A serine sits at the heart of this site: the catalytic residue that the target, a serine protease from Staphylococcus aureus, uses to cut peptide bonds. The binder is a helical minibinder of 69 residues. Every complex described here is a computed model, and every outcome is a prediction drawn from those models, with nothing measured.

Target sequence: MVAFAGGTGVVVGKNTIVTNKHIAKSDDIFKIRVSAHHSSKGKGGGNYDVKDIVEYPGKEDLAIVHVHETSTEGLNFNKNVSYAKFADGAKSKDRISVIGYPKGAQTKYKMFESTGTINHINGTFMEFDAYAQPGNSGSPVLNSKNELVGILYAGSGKDESEKNFGVYFTPKLKEFIQNNIEK

Starting binder sequence: MTPLEKANQLYEEAKKNPAKRAALRRYLDEVLLPASQTTKNSELKRRMIRALTIQRAALESGMQDVYLQ

Modelled complex:
Amino acid sequence: MVAFAGGTGVVVGKNTIVTNKHIAKSDDIFKIRVSAHHSSKGKGGGNYDVKDIVEYPGKEDLAIVHVHETSTEGLNFNKNVSYAKFADGAKSKDRISVIGYPKGAQTKYKMFESTGTINHINGTFMEFDAYAQPGNSGSPVLNSKNELVGILYAGSGKDESEKNFGVYFTPKLKEFIQNNIEK
Amino acid sequence: MTPLEKANQLYEEAKKNPAKRAALRRYLDEVLLPASQTTKNSELKRRMIRALTIQRAALESGMQDVYLQ
């Protein structure tokens, strides 16, 4: 799990983060924080510079962010994160959790988890009930096995929302993501 | 009228008239998405990406209000 200034990202492989296209193309993407929850020293897992961004070429709000492996503090990214495992799929009524960094700096990048259920999936559009706030864009949506189903990008409320929308990771989207993991 | 301005116009029309939703969907897919990919203006690109995301989610959710998180 990583925090951007205005959003959340999920680590899927070596130096490789998935987030929303609208987060990756924001003015404040230049530094990525691994939260204190991932560091035994309590100082966080480092601040990493963006190396490059790969936008998904389709209409889905999806982007790949690659980072430089060494933090500004001298930490190694891949030693301070865990890689998400992809789910095979999901369906309506499946239980899910959303984990991310709502409100960003206002909460000092505190990680929050909410739980809920998938309402329906139509292609790559996923609607689900789980509490979220601004800063949750890019948060992984996880199944009961903690496998990655998709990412959150929007909600039905301005400042907080219980009905939210995500990019559901079809085999095509998973192939795009896997093809863009650093070797 | 810019592609972004036209998309916003079609979005407001589709909110008021369900018969207009198909036109909005076609415009997003065929005009706004390609425009967002080819523009050299980073601020305009950012605005197009946000509009695409909001308006597509609105179409999929029955035109309810949508907020980026």
């Amino acid at each position: 799990m990583v925090a951007f200034a205005g959003g959340t990202g999920v680590v899927v492989g070596k130096n490789t983060i998935v987030t929303n296209k609208h987060i990756a193309k924001s003015d404040d993407i230049f530094k990525i924080r691994v939260s204190a929850h991932h560091s035994s020293k309590g100082k966080g897992g480092g601040n990493y510079d963006v190396k490059d961004i790969v936008e998904y070429p389709g209409k889905e709000d999806l982007a790949i962010v690659h980072v430089h492996e060494t933090s500004t503090e001298g930490l190694n990214f891949n030693k301070n994160v865990s890689y998400a495992k992809f789910a095979d799929g999901a369906k309506s009524k499946d239980r899910i959790s959303v984990i991310g960094y709502p409100k960003g700096a206002q909460t000092k990048y505190k990680m929050f988890e909410s739980t809920g259920t998938i309402n329906h999936i139509n292609g790559t559009f996923m609607e689900f009930d789980a509490y979220a706030q601004p800063g949750n864009s890019g948060s992984p949506v996880l199944n009961s096995k903690n496998e990655l189903v998709g990412i959150l990008y929007a909600g039905s409320g301005k400042d907080e929302s219980e009905k939210n929308f995500g990019v559901y990771f079809t085999p095509k989207l998973k192939e795009f993501i896997q093809n863009n993991i650093e070797k | 009228m810019t592609p972004l301005e036209k998309a916003n116009q079609l979005y407001e029309e589709a909110k008021k008239n369900p018969a207009k939703r198909a036109a909005l969907r076609r415009y997003l897919d065929e005009v706004l998405l390609p425009a967002s990919q080819t523009t050299k203006n980073s601020e305009l690109k950012r605005r197009m990406i946000r509009a695409l995301t909001i308006q597509r989610a609105a179409l999929e959710s029955g035109m309810q209000d949508v907020y980026l998180q």

The starting binder lays its third helix across the target, from around K25 to F125. Its tail then follows the target's G155 to K158 stretch, ending with binder residue Q69 against that serine, S137. Each round alters the baseline, meaning the best design so far.

Round 1 makes the change L33A in the binder's second helix, and the result scores far below the baseline. The leucine only grazes the target's P57, G58 and K59, while alanine keeps no lasting contact. Binder Q37 also loses its hydrogen bond to the target's P57 backbone, and two third-helix contacts go. The leucine may help hold the helices in position, and it stays.

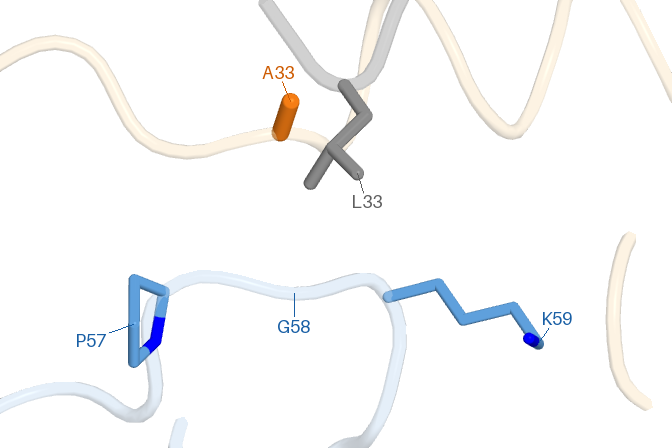
L33A beside target P57, G58 and K59, with the old side chain in gray, the new one in orange and target residues in blue. These views use one predicted model apiece and draw its polar contacts as dashes; the text counts only contacts that most of the models share.

Round 2 pairs Q37R in the second helix with S61Y just past the third, and the predicted effect is positive. The serine meets only the target's F165, whereas tyrosine reaches S156 and K163 as well. Arginine rests against target P57 without the glutamine's hydrogen bond. The ring's wider coverage is a plausible benefit, but neither change is tested alone. Both enter the baseline.

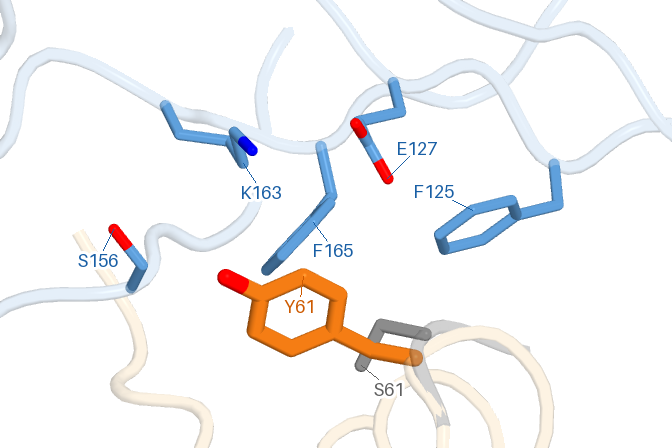
S61Y with target F125, E127, S156, K163 and F165.

With Q69R at the binder's last position, round 3 is superior by the score. Like glutamine, arginine occupies the pocket lined by the target's Q133, L152 and A154. It adds contacts that include A132, P134 and E160, along with hydrogen bonds to S161 and N164. A long, positively charged side chain seems to suit a pocket offering polar partners and an acidic residue. R69 is carried forward.

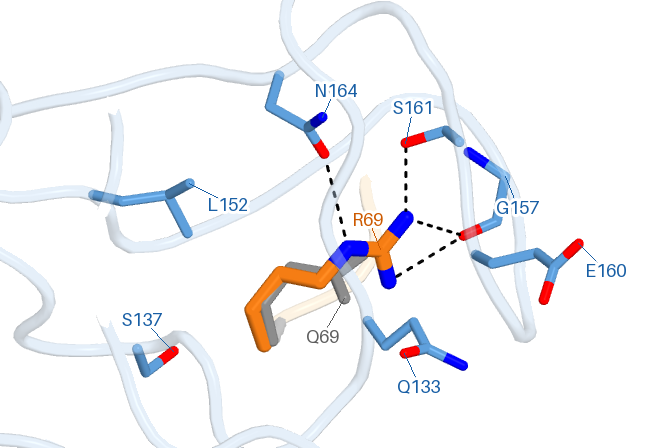
Q69R among target Q133, S137, L152, G157, E160, S161 and N164.

Round 4 tries L52I in the third helix and scores about level with the baseline. Leucine has no persistent target contact here, and isoleucine merely brushes the target's K59, so the interface hardly registers the swap. L52 remains.

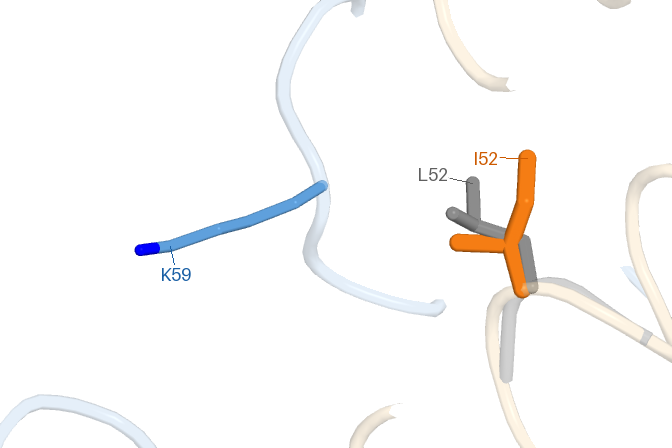
L52I near target K59.

Round 5 combines Y61G and R69E, and the modelled interaction gets much weaker. Glycine leaves only faint contact where tyrosine lies against the target's K163 and F165. Glutamate still enters the pocket, but it loses the hydrogen bonds to target S161 and N164 and brings a negative charge toward E160. Either change could account for the drop, and neither is kept.

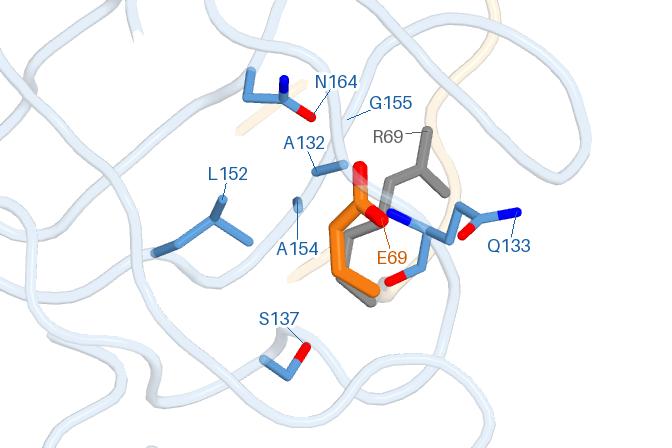
R69E among target A132, Q133, S137, L152, A154, G155 and N164.

In round 6, R56M in the third helix gives a design predicted to bind more tightly. The arginine lies against the target's K59, putting two positive charges together. Methionine keeps that contact with a flexible, uncharged chain, which probably relieves repulsion, although binder R25 now sits near the same lysine. M56 joins the baseline.

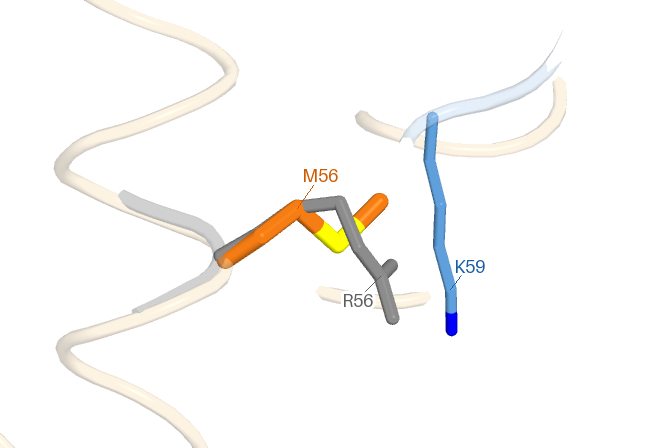
R56M beside target K59.

Round 7 tests Y61W, which is inferior by the score. Tryptophan keeps the target's F165 but leaves S156 and K163 for H120, F125, M126 and E127. It touches more residues, which suggests that where the ring sits matters more than how much it covers. The baseline keeps its tyrosine.

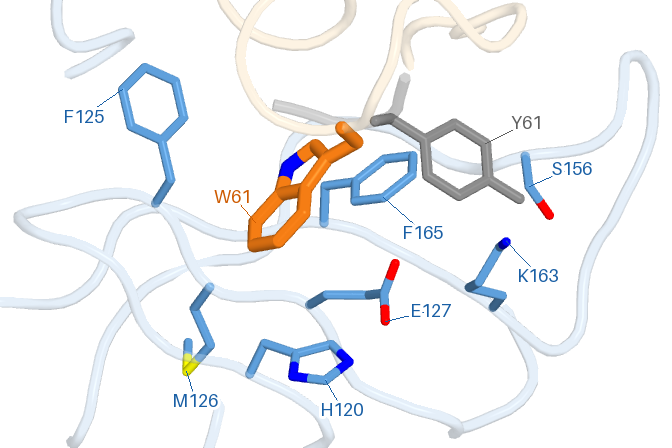
Y61W with target H120, F125, M126, E127, S156, K163 and F165.

The predicted effect of S42R, in round 8, is neutral. Neither serine nor arginine makes lasting contact with the target from this spot early in the third helix, so the added charge finds no steady partner. S42 is retained.

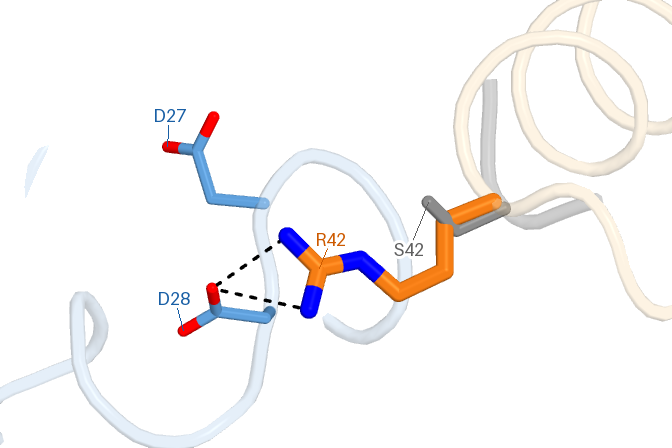
S42R with target D27 and D28.

Round 9 brings Y67S and R69F into the tail, and the pair scores below the baseline. Serine preserves the backbone hydrogen bond to the target's G155 but gives up the tyrosine's contacts with S156, G157 and K158. Phenylalanine fills much of the pocket, yet cannot reproduce the arginine's hydrogen bonds to target S161 and the backbone of G157 and K158. The two effects cannot be separated here, and both changes are dropped.

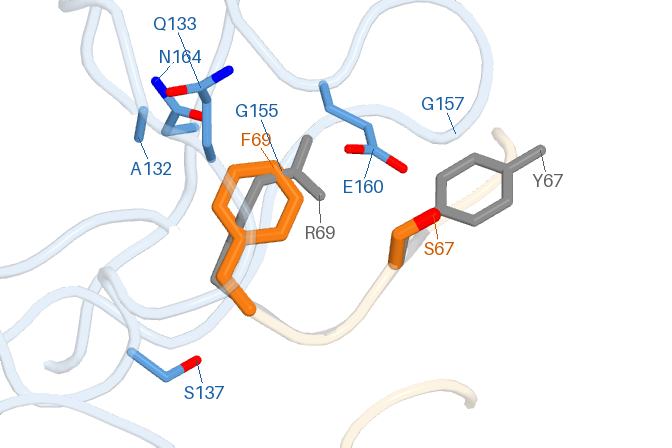
R69F and Y67S with target A132, Q133, S137, G155, G157, E160 and N164.

Round 10 puts I49E in the third helix, and the design is predicted to bind far more weakly. Isoleucine nestles against the target's K21, H22 and K25. Glutamate forms a salt bridge with K25, but it also approaches the target's acidic E55, which loses its own salt bridge to binder K45. Despite its lysines, this patch appears to prefer a nonpolar partner for their carbon chains. I49 stays.

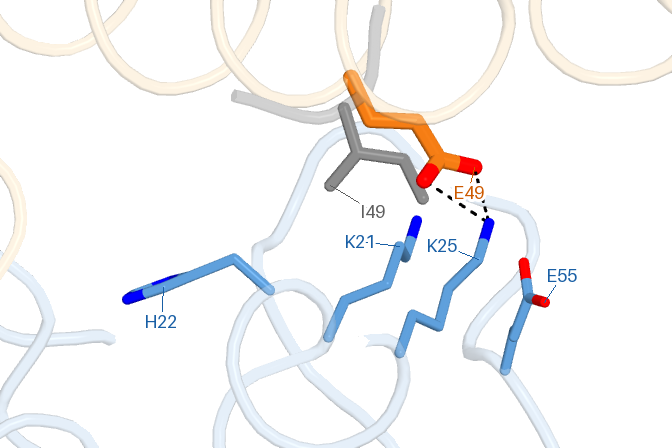
I49E among target K21, H22, K25 and E55.

Y67V, in round 11, leaves the modelled interaction essentially unchanged. Valine keeps the backbone hydrogen bond to target G155 and the contact with G157, while letting go of S156 and K158. The backbone pairing may therefore matter more here than the aromatic ring. With no clear gain, Y67 remains.

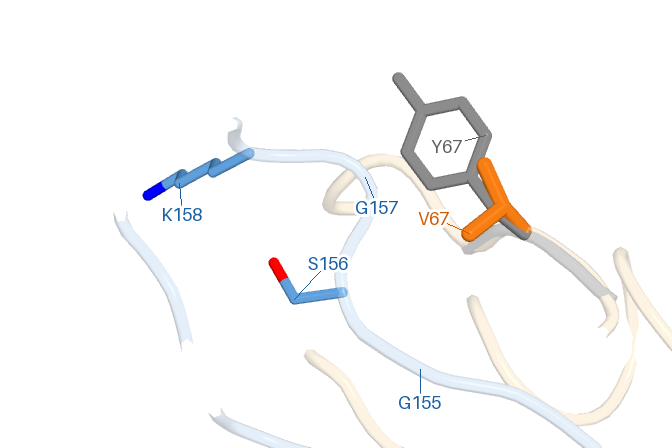
Y67V alongside target G155, S156, G157 and K158.

Round 12 joins R46N in the third helix to D65F in the tail, and the predicted effect is strongly negative. Both original residues touch the target only lightly. Asparagine gains hydrogen bonds to the backbone of target H22 and K25, and phenylalanine just skims S156. Meanwhile, binder Y61 shifts from the target's S156 and K163 toward F125. That shift may contribute, but the contacts do not clearly explain so large a loss. Neither change is adopted.

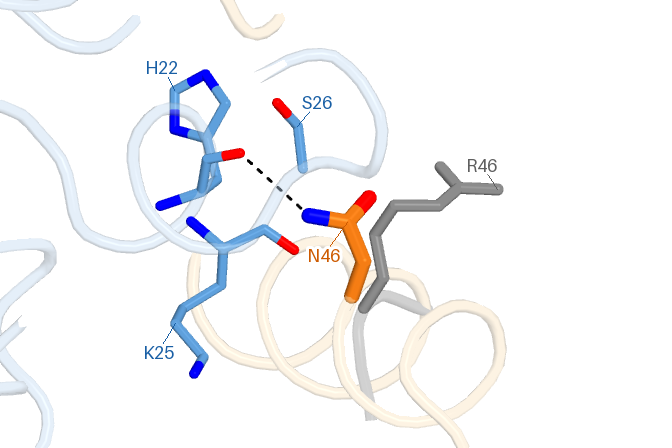
R46N beside target H22, K25 and S26.

Round 13 places E60W at the end of the third helix and is far inferior by the score. Glutamate hydrogen-bonds to the target's N122 and leans on F125, whereas tryptophan touches both without that bond. The missing bond or the added bulk could be responsible, and this round cannot tell them apart. E60 is kept.

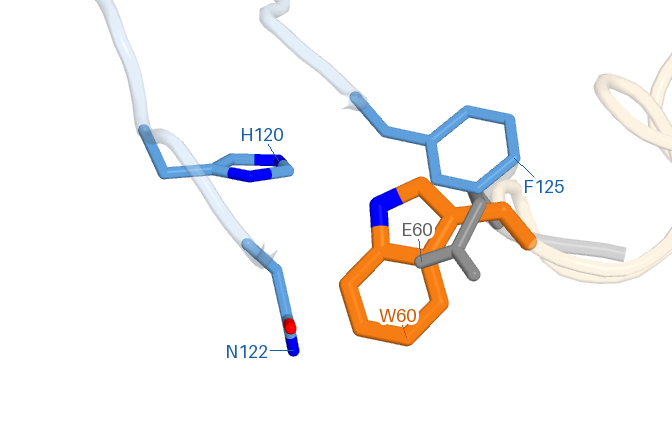
E60W near target H120, N122 and F125.

In round 14, I49S and R69N together score far below the baseline. Serine retains only a glancing contact with target K21, and binder K45 again loses its salt bridge to target E55. Asparagine bonds to the backbone of target A154 and G155 but falls short of E160 and S161. Both sites lose contact, so the blame cannot be assigned to one, and the baseline stands.

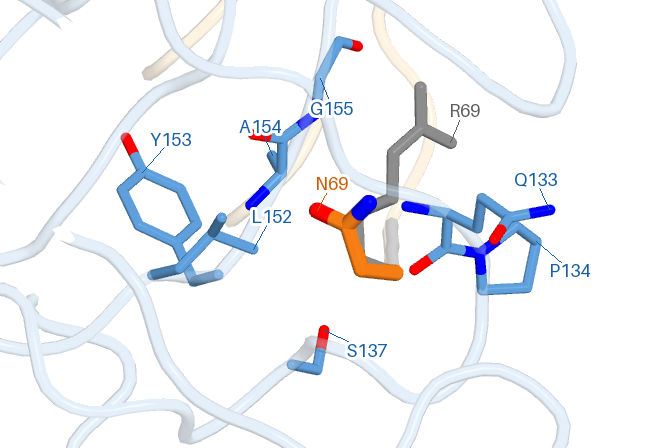
R69N among target Q133, P134, S137, L152, Y153, A154 and G155.

Round 15 makes the single change R69A, and predicted binding is much weaker. Alanine holds on to the backbone hydrogen bonds with the target's G135, S137 and Y153, but it leaves the pocket nearly empty. Backbone anchoring apparently cannot make up for the missing side chain, so arginine stays.

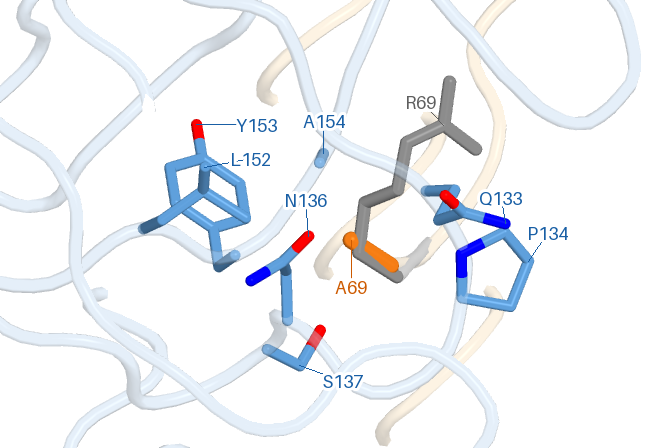
R69A with target Q133, P134, N136, S137, L152, Y153 and A154.

With R69V in round 16, the modelled interaction gets weaker. Valine contacts the target's Q133, S137, L152, Y153 and A154, which may be why it costs less than alanine. It still lacks the arginine's reach to E160 and its side-chain hydrogen bonds, and the change is set aside.

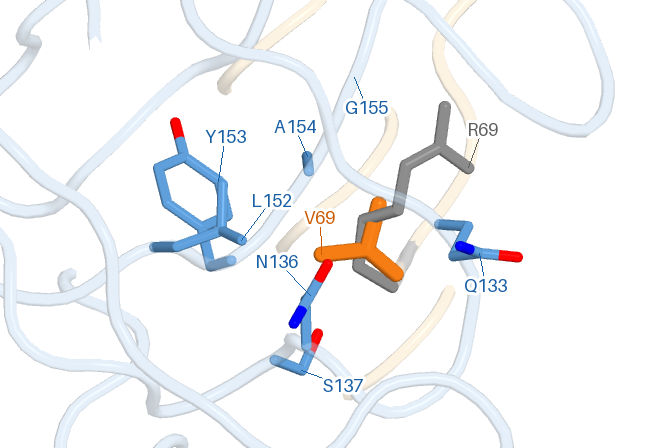
R69V with target Q133, N136, S137, L152, Y153, A154 and G155.

Round 17 tries I49Y, and the predicted effect is negative. Tyrosine keeps the target's K21 and hydrogen-bonds to E55, but loses the isoleucine's contacts with H22 and K25. As with glutamate, a new polar interaction seems a poor trade for a compact nonpolar fit. The baseline retains I49.

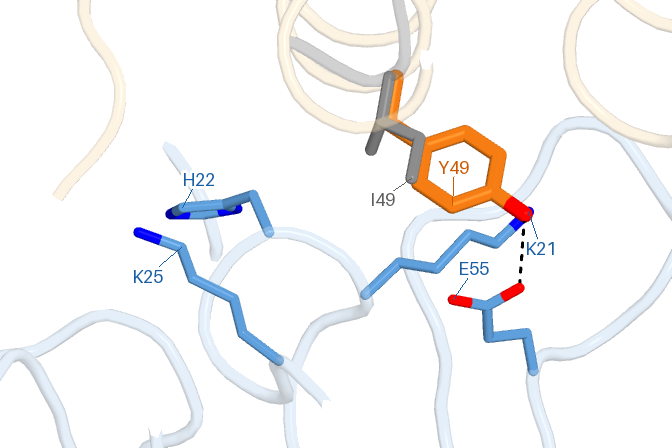
I49Y among target K21, H22, K25 and E55.

Round 18 introduces E60S, which scores about the same as the baseline. Serine still touches the target's F125 but makes no hydrogen bond to N122. That bond thus looks dispensable, leaving bulk as the likelier problem with tryptophan. E60 remains in place.

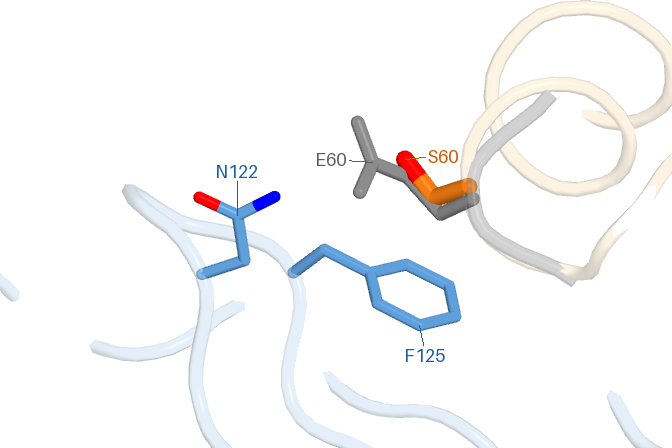
E60S beside target N122 and F125.

The best design overall is the baseline set in round 6, carrying Q37R, R56M, S61Y and Q69R. It scores far above the starting binder, and its interface is predicted with confidence.

Final binder sequence: MTPLEKANQLYEEAKKNPAKRAALRRYLDEVLLPASRTTKNSELKRRMIRALTIQMAALEYGMQDVYLR

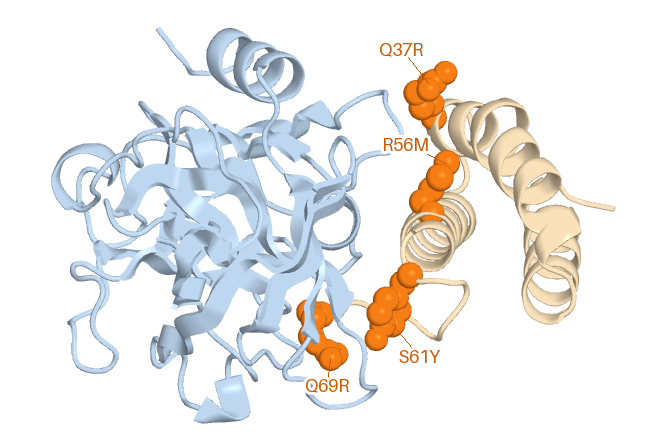
The whole final complex, with the target in pale blue, the binder in pale orange and side chains that differ from the start as orange spheres.

Against this target, the predictions favor arginine at binder position 69, long enough to reach the target's E160 and able to hydrogen-bond within the pocket. Glutamine, valine and especially alanine fare worse. The tail leading to it pairs with the target's backbone, and position 67 accepts either tyrosine or valine. At position 61, tyrosine lying against the target's S156, K163 and F165 is preferred to tryptophan, though its gain over serine is seen only together with Q37R.

Along the binder's helices, the predictions favor nonpolar side chains at three places: isoleucine at 49 against the target's K21, H22 and K25, methionine at 56 beside K59, and leucine at 33 near G58 and K59. Position 60 takes glutamate or serine, and the swaps tried at 42 and 52 make little difference. The things to avoid are trimming 33 to alanine, putting glutamate or tyrosine at 49, leaving a positive charge at 56 and fitting a bulky ring at 60.